Changing a nanobody that targets Gar1, one trial at a time

The target is the H/ACA RNA-protein complex protein Gar1 from an Archaeoglobi archaeon.

Target sequence: MTVENNRRRKGKKRGKFRKLGTVLGMSSQRNLIVRMECSEIPKLNSQVFDKRKRRIGFIFDIIGPVSGPYAVVKCEIPPEEVKDEILYVW

Starting nanobody, numbered sequentially like the target: EVQLVESGGGLVQPGGSLRLSCAASGYTSSTYKSGWYRQAPGKGREFVAAILVDGLTIYADSVKGRFTISRDNSKNTVYLQMNSLRAEDTAVYYCAAAKPRAYPFYYWGQGTQVTVSS

Backbone model:
């Protein structure tokens, strides 16, 4: 972010709400395993949402540093309440 | 100091089996996530399988039902059992390990060649 480009703007930009990937299952510690289908790997601790933009948890870990094919999502709601197959990051 | 040493690669006919081993030192294998990755000539390195600290396993779709990752904590060793091998499985196989949440930092072995050919 350059200072020149941002001095004329009134607000900060949010990240794009975008697909993280498909829920494959749940670990024994009640984390969700998500196959990532995103072009840009999100950072650890990025918030994770359902399709209605309800926050369900955050990226706890990423498996596969060569392409980051799977995310481990730590749920902040009971994992069995996560009905959506597709999850999102913002 | 962490070191990972792969072994068990070789030449095998289609439909055959191999078992790869990854001997770890410098950490206790049960406290790290571990995995196998492979790289065929002219291609990028791709995910094959992982075993998480809690024992959950994850497989690439291309190897599900044919490959099994496992861990023997008494030997500080992670294995990849490869059954029903196909020519497309030909690659250098790398063992990798990291603490949970250490992405993108991983330790890597030097790799072991697997060749599936008639």
């Amino acid at each position: 972010m350059t200072v020149e480009n941002n001095r004329r703007r009134k607000g900060k930009k949010r990240g794009k709400f975008r697909k993280l990937g498909t829920v494959l299952g749940m670990s024994s510690q009640r984390n969700l395993i998500v196959r990532m289908e995103c072009s840009e790997i999100p950072k650890l601790n990025s918030q994770v949402f359902d399709k209605r933009k309800r926050r369900i948890g955050f990226i706890f870990d990423i498996i596969g540093p060569v392409s980051g094919p799977y995310a481990v999502v730590k749920c902040e709601i009971p994992p069995e309440e996560v009905k959506d197959e597709i999850l999102y990051v913002w | 100091e962490v070191q990972l040493v792969e072994s068990g690669g070789g030449l095998v006919q289609p439909g055959g089996s191999l078992r790869l081993s990854c001997a770890a030192s410098g950490y206790t294998s049960s406290t790290y996530k571990s995995g196998w990755y492979r790289q065929a000539p002219g291609k990028g390195r791709e995910f094959v399988a992982a075993i998480l600290v809690d024992g959950l396993t994850i497989y690439a779709d291309s190897v599900k039902g044919r490959f099994t990752i496992s861990r023997d904590n008494s030997k500080n060793t992670v294995y990849l059992q490869m059954n029903s091998l196909r020519a497309e499985d030909t690659a250098v196989y790398y063992c990798a390990a990291a603490k949970p949440r250490a992405y993108p930092f991983y330790y890597w072995g030097q790799g072991t060649q697997v060749t599936v050919s008639s």

All structures and effects described here are computed by a structural model and have not been verified by measurement.

The first trial makes two changes in the binder's CDR2, D54S and L56V. D54 hydrogen-bonds to target S28, and L56 rests against target S27 and I33. Where these changes are made, predicted affinity falls steeply, and the starting design remains the incumbent, the best so far. The model cannot place the variant reliably. Shortening both side chains may loosen the hold of CDR2.

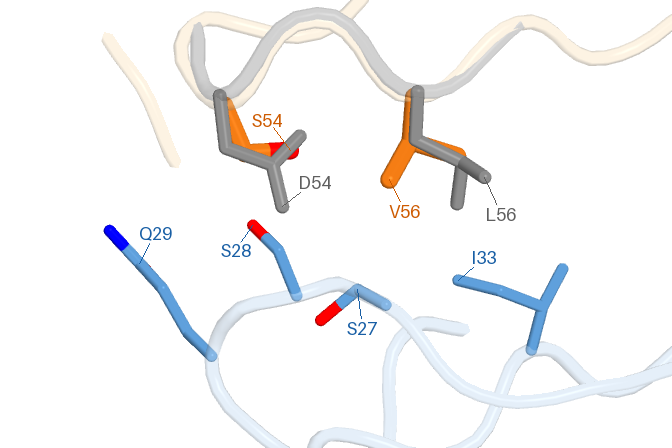
D54S and L56V on the earlier pose near target S27, S28, Q29 and I33, with old side chains gray, new ones orange and target residues blue. These views use one predicted model apiece and draw its polar contacts as dashes; the text goes by what most predictions agree on, which may be fewer bonds.

Trial 2 combines L56I with P100F in CDR3, where the proline only grazes target D61. As a result, much of the predicted affinity is lost. The binder shifts: I56 meets target Q29 instead of S27 and I33, and F100 lies against target F60 and D61. Branching close to the backbone may suit position 56 poorly, though the bulky F100 could also drive the shift.

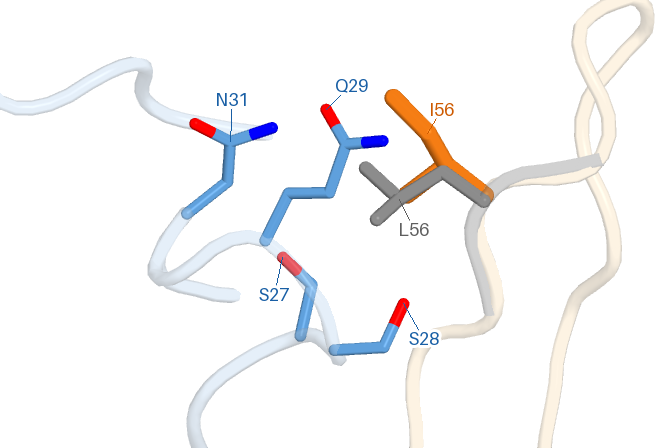
L56I near target S27, S28, Q29 and N31, with the old binder overlaid on the new pose.

Trial 3 makes V53T in CDR2 and Y106S in CDR3. V53 has no lasting target contact, while Y106 hydrogen-bonds to the backbone of target I62 and leans on P65. Once this variant is adopted, the binder is predicted to bind more loosely. Neither new residue holds a contact, and binder D54 loses its bond to the target S28 backbone. Either change could be responsible.

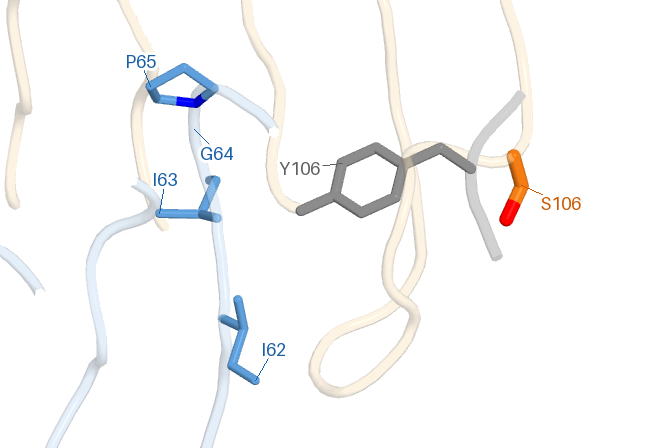
Y106S beside target I62, I63, G64 and P65.

Trial 4 changes two CDR3 residues, R101N and Y103K. R101 lies on target F60 and hydrogen-bonds to N45, the F60 backbone and, through its own backbone, D61. Y103 touches target I41, I62 and P65. The prediction marks this pair as strongly affinity-reducing. No reliable pose emerges. Asparagine probably lacks the reach of arginine, and lysine puts a charge where a ring met nonpolar side chains.

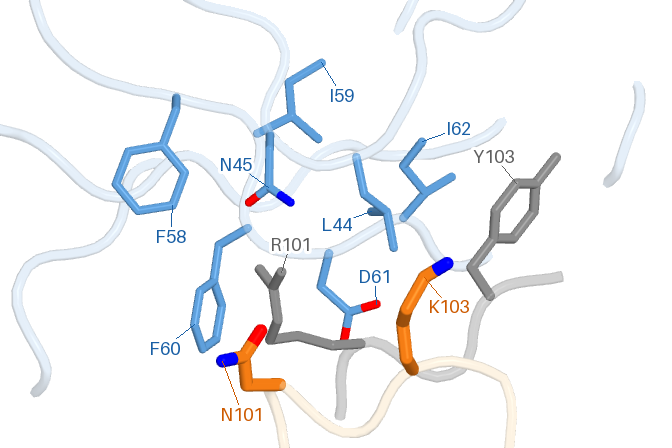
R101N and Y103K near target L44, N45, F60, D61 and I62.

Trial 5 pairs D54P with R101I, altering the binder's links to target S28 and to N45, F60 and D61. For predicted binding, the pair is very harmful. The binding position is again uncertain. Neither new side chain can form hydrogen bonds, so two separate polar attachments are probably weakened at once.

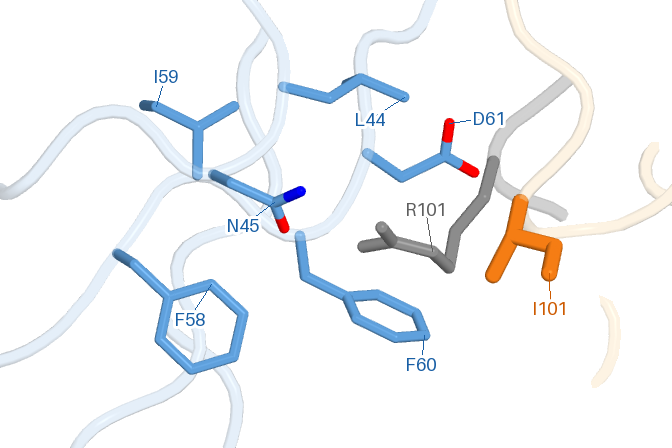
R101I on the earlier pose near target L44, N45, F60 and D61.

Trial 6 combines L56F with Y106S. The leucine touches target S27 and I33, and the tyrosine touches target I62 and P65. Our model estimates that the pair boosts binding, and this variant becomes the incumbent. F56 keeps the leucine's contacts and extends across target G25 and M26, plausibly because a flat ring fits over a strand where glycine leaves room. S106 makes no lasting contact, but binder F47 now meets target G64 and P65, and binder A50 meets I63. Since Y106S also appeared in a weaker variant, F56 is the likelier source of the gain, though it is not tested alone.

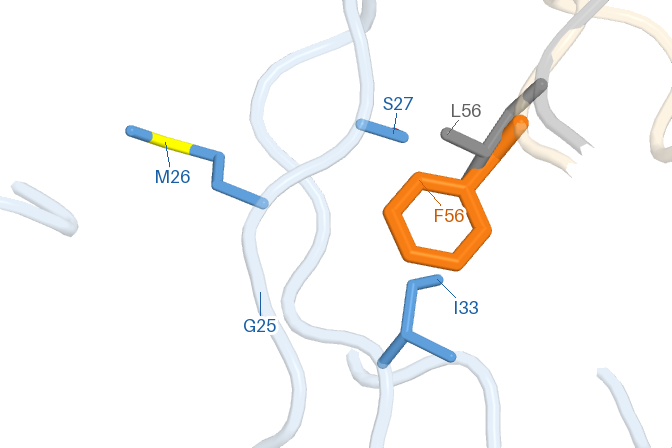
L56F against target G25, M26, S27 and I33.

Trial 7 makes R101S and Y103E. In the new incumbent, R101 keeps its hydrogen bonds and rests on target L44 and F60. Y103 lies against target I62 and I63 and hydrogen-bonds to the backbone from G64 to V66. Where both are replaced, predicted affinity drops sharply. The model finds no convincing pose. Serine is probably too short to stand in for arginine, and glutamate seems ill suited to the isoleucines.

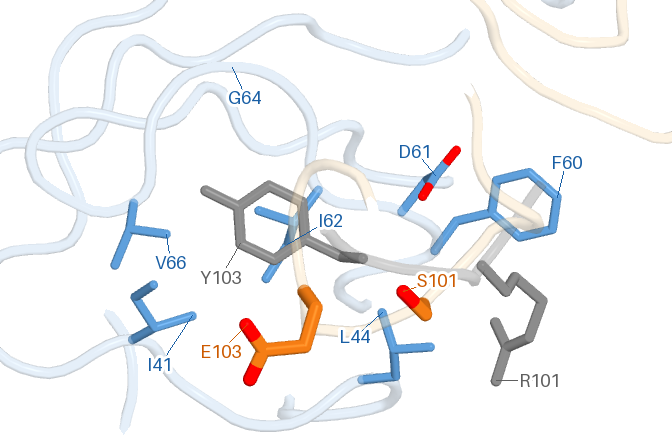
R101S and Y103E near target L44, F60, D61, I62, G64 and V66.

Trial 8 combines A50D, at a CDR2 residue touching target I63, with Y103F, which removes the hydroxyl from the ring beside target I62 and I63. As a result, predicted affinity is neither gained nor lost to any clear degree, and the incumbent stays. F103 contacts target I62, I63 and V66 without the tyrosine's hydrogen bonds, while D50 bonds to the target G64 backbone. The ring may matter more than its hydroxyl, or the new bond may offset the loss.

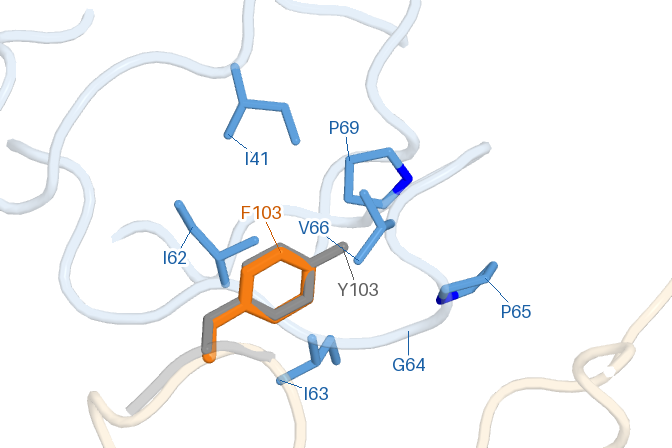
Y103F among target I62, I63, G64, P65 and V66.

Trial 9 makes D54G and Y59D in CDR2. D54 now has a network of hydrogen bonds with target S27, S28 and Q29, whereas Y59 only brushes target Y70. Once these changes are adopted, the binder is expected to hold the target less tightly. G54 retains just a bond from its backbone to target S28, and D59 remains marginal. The missing aspartate network is the likelier cause.

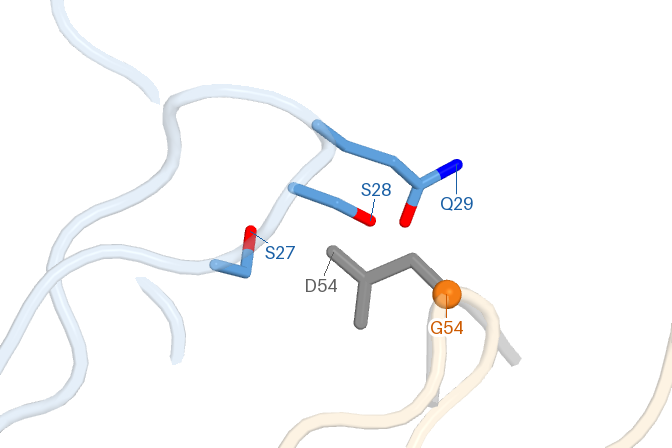
D54G beside target S27, S28 and Q29.

Trial 10 pairs F56M with I58G in CDR2. F56 covers target G25, M26, S27 and I33, and I58 rests on target Y70. The computed verdict is strongly affinity-reducing. The binder moves, leaving M56 against target S27 and N31 and G58 scarcely reaching I33. Binder F47 and A50 also lose their contacts with target I63 to P65. Giving up both a ring and a neighboring nonpolar side chain probably leaves too little to seat CDR2.

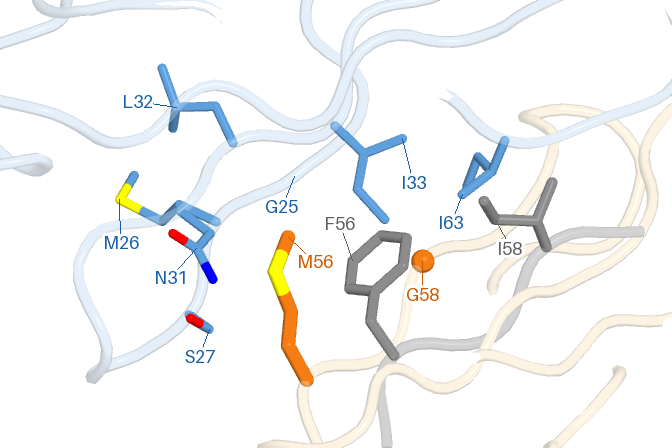
F56M and I58G near target G25, M26, S27, N31 and I33.

Trial 11 makes R101T and Y103R, at the residues that span target L44, N45 and the stretch from F60 to V66. For modelled binding, the pair is severely harmful. No dependable pose is found. An arginine at 103 apparently cannot make up for the one lost at 101, and as in trials 4 and 7, a charged side chain replaces a ring that faced nonpolar residues.

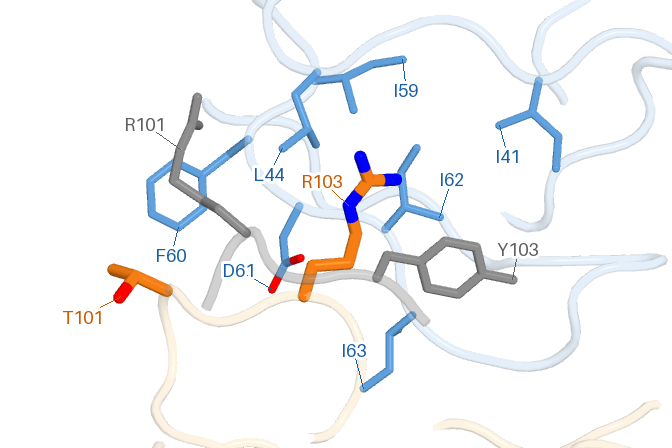
R101T and Y103R near target L44, F60, D61, I62 and I63.

Trial 12 combines F56L with R101G, removing the ring over target G25 and M26 and the long side chain on target L44 and F60. Our model estimates that this diminishes binding. L56 touches only target N31, and G101 keeps only its backbone bond to target D61. Both losses plausibly contribute. The decline is milder than with the other replacements of R101, perhaps because Y103 and D54 are both retained here.

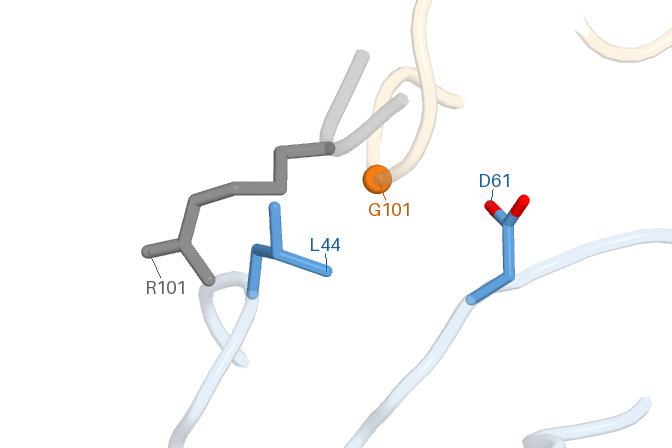
R101G near target L44 and D61, with the old binder overlaid on the new pose.

Trial 13 makes S34N in CDR1 and Y59H in CDR2. S34 has no lasting target contact, and Y59 lies at the fringe of target Y70. Where these changes are made, predicted affinity climbs, and the variant becomes the incumbent. N34 just reaches target I63, and H59 is as marginal as the tyrosine was. The contacts do not explain the gain, and neither change can be credited alone.

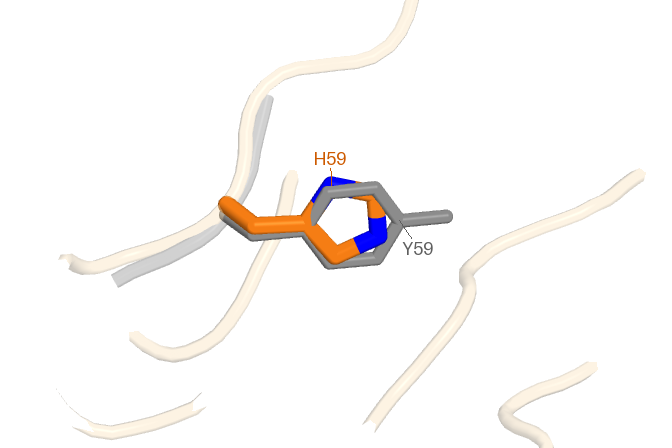
Y59H, with no target residue close enough to be drawn.

Trial 14 pairs D54L with F56G. D54 bonds to target S27 through Q29, and F56 covers the adjoining strand and I33. As a result of these changes, a large part of the predicted affinity is lost. The model cannot settle on a pose. Leucine offers no side-chain hydrogen bonds and glycine no ring, so CDR2 probably loses both its polar and its nonpolar grip.

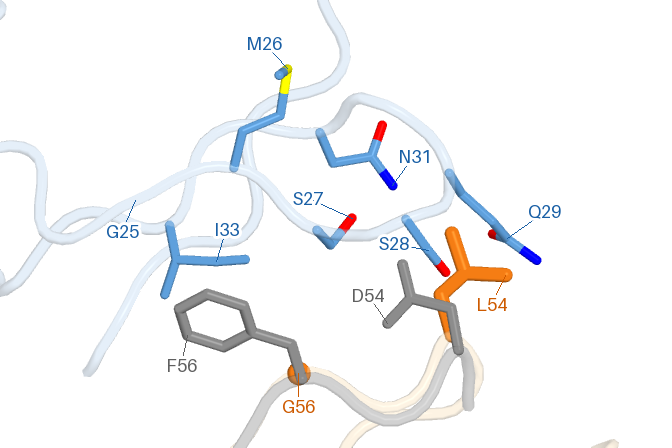
D54L and F56G on the earlier pose near target G25, M26, S27, S28, Q29 and I33.

Trial 15 makes F56N, at the ring spanning target G25 to S27 and I33, together with F105Y, at a CDR3 residue resting on target I63. Once this variant is adopted, the binder is predicted to bind far more loosely. Y105 still touches I63. N56 hydrogen-bonds to target S27, S28, Q29 and N31, but leaves G25, M26 and I33, and binder D54 loses its bond to S27. The new hydrogen bonds seem a poor exchange for the ring's packing, although the hydroxyl on Y105 may also carry a cost.

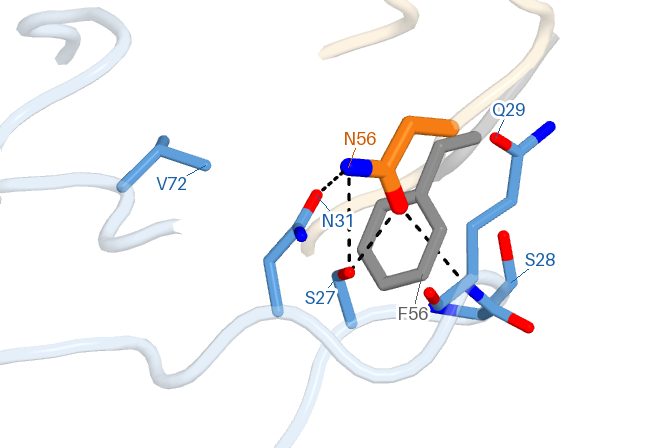
F56N near target S27, S28, Q29 and N31, with the old binder overlaid on the new pose.

Trial 16 restores two starting residues through F56L and S106Y. F56 reaches target G25 and M26 as well as S27 and I33, while S106 has no stable contact. The model classes the pair as strongly affinity-reducing. L56 keeps only S27 and I33, and Y106 does not recover its original contacts. Binder D54 gains a bond to target N31 but loses bonds to S28 and Q29. This mirrors trial 6 and suggests that the ring at 56 may also help position D54.

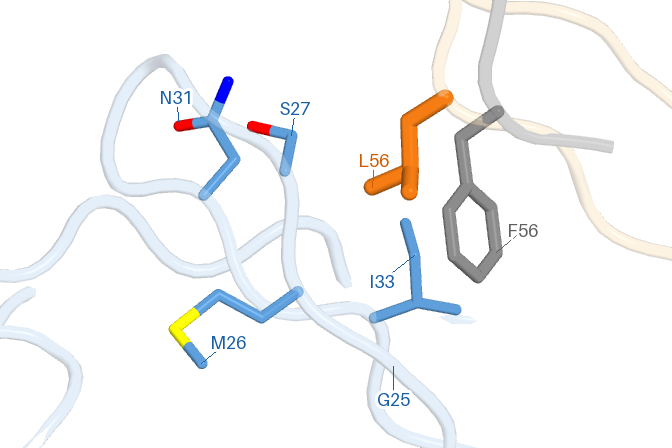
F56L beside target G25, M26, S27, N31 and I33.

Trial 17 combines K33N in CDR1 with D54Y. K33 forms a salt bridge with target D61, hydrogen-bonds to the I62 backbone and touches I63, while D54 holds target S27 through Q29. For predicted binding, the pair is highly damaging. The binder shifts, N33 keeps only a hydrogen bond to target D61, and Y54 finds no lasting partner. Losing the charge pair and the aspartate network together probably accounts for the decline.

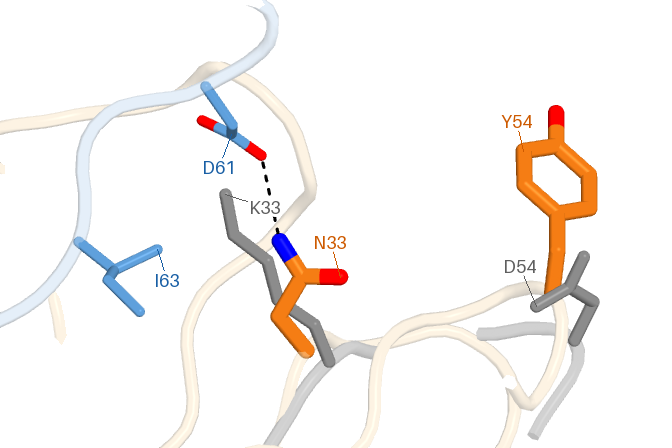
K33N and D54Y, with the old binder overlaid on the new pose and target D61 and I63 drawn.

The best design overall is the incumbent from trial 13. It carries S34N, L56F, Y59H and Y106S, has a confidently modelled interface, and is predicted to bind better than the starting nanobody.

Final sequence: EVQLVESGGGLVQPGGSLRLSCAASGYTSSTYKNGWYRQAPGKGREFVAAILVDGFTIHADSVKGRFTISRDNSKNTVYLQMNSLRAEDTAVYYCAAAKPRAYPFSYWGQGTQVTVSS

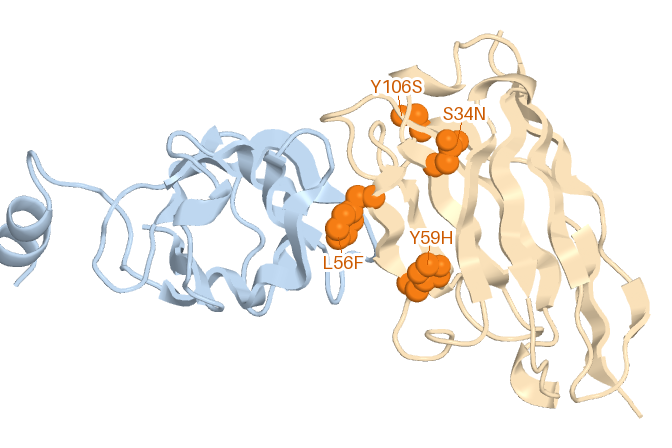
The whole final complex, with the target pale blue, the binder pale orange and the side chains that differ from the start shown as orange spheres.

In CDR2, the predictions favor phenylalanine at 56, lying across target G25, M26, S27 and I33, and aspartate at 54, hydrogen-bonding to target S27 through Q29. Nonpolar residues support them, with binder I58 on target I33 and Y70, and binder L52 on target I63 and V72.

In CDR3, they favor arginine at 101, long enough to rest on target L44 and F60 while bonding to N45, and an aromatic ring at 103 against target I62, I63 and V66, where the hydroxyl may be dispensable. Binder K33 supplies a positive charge for target D61, while binder F47, A50 and F105 cover target I63 to P65. The favored design also has N34, H59 and S106, which make little or no direct contact.

The predictions argue against smaller or polar side chains at 56, replacing the aspartate at 54, shortening 101, placing a charge at 103, and removing the charge at 33 or the side chain at 58. Because every trial pairs two changes, these preferences are inferences, firmest at 54, 56 and 101, where several different replacements point the same way.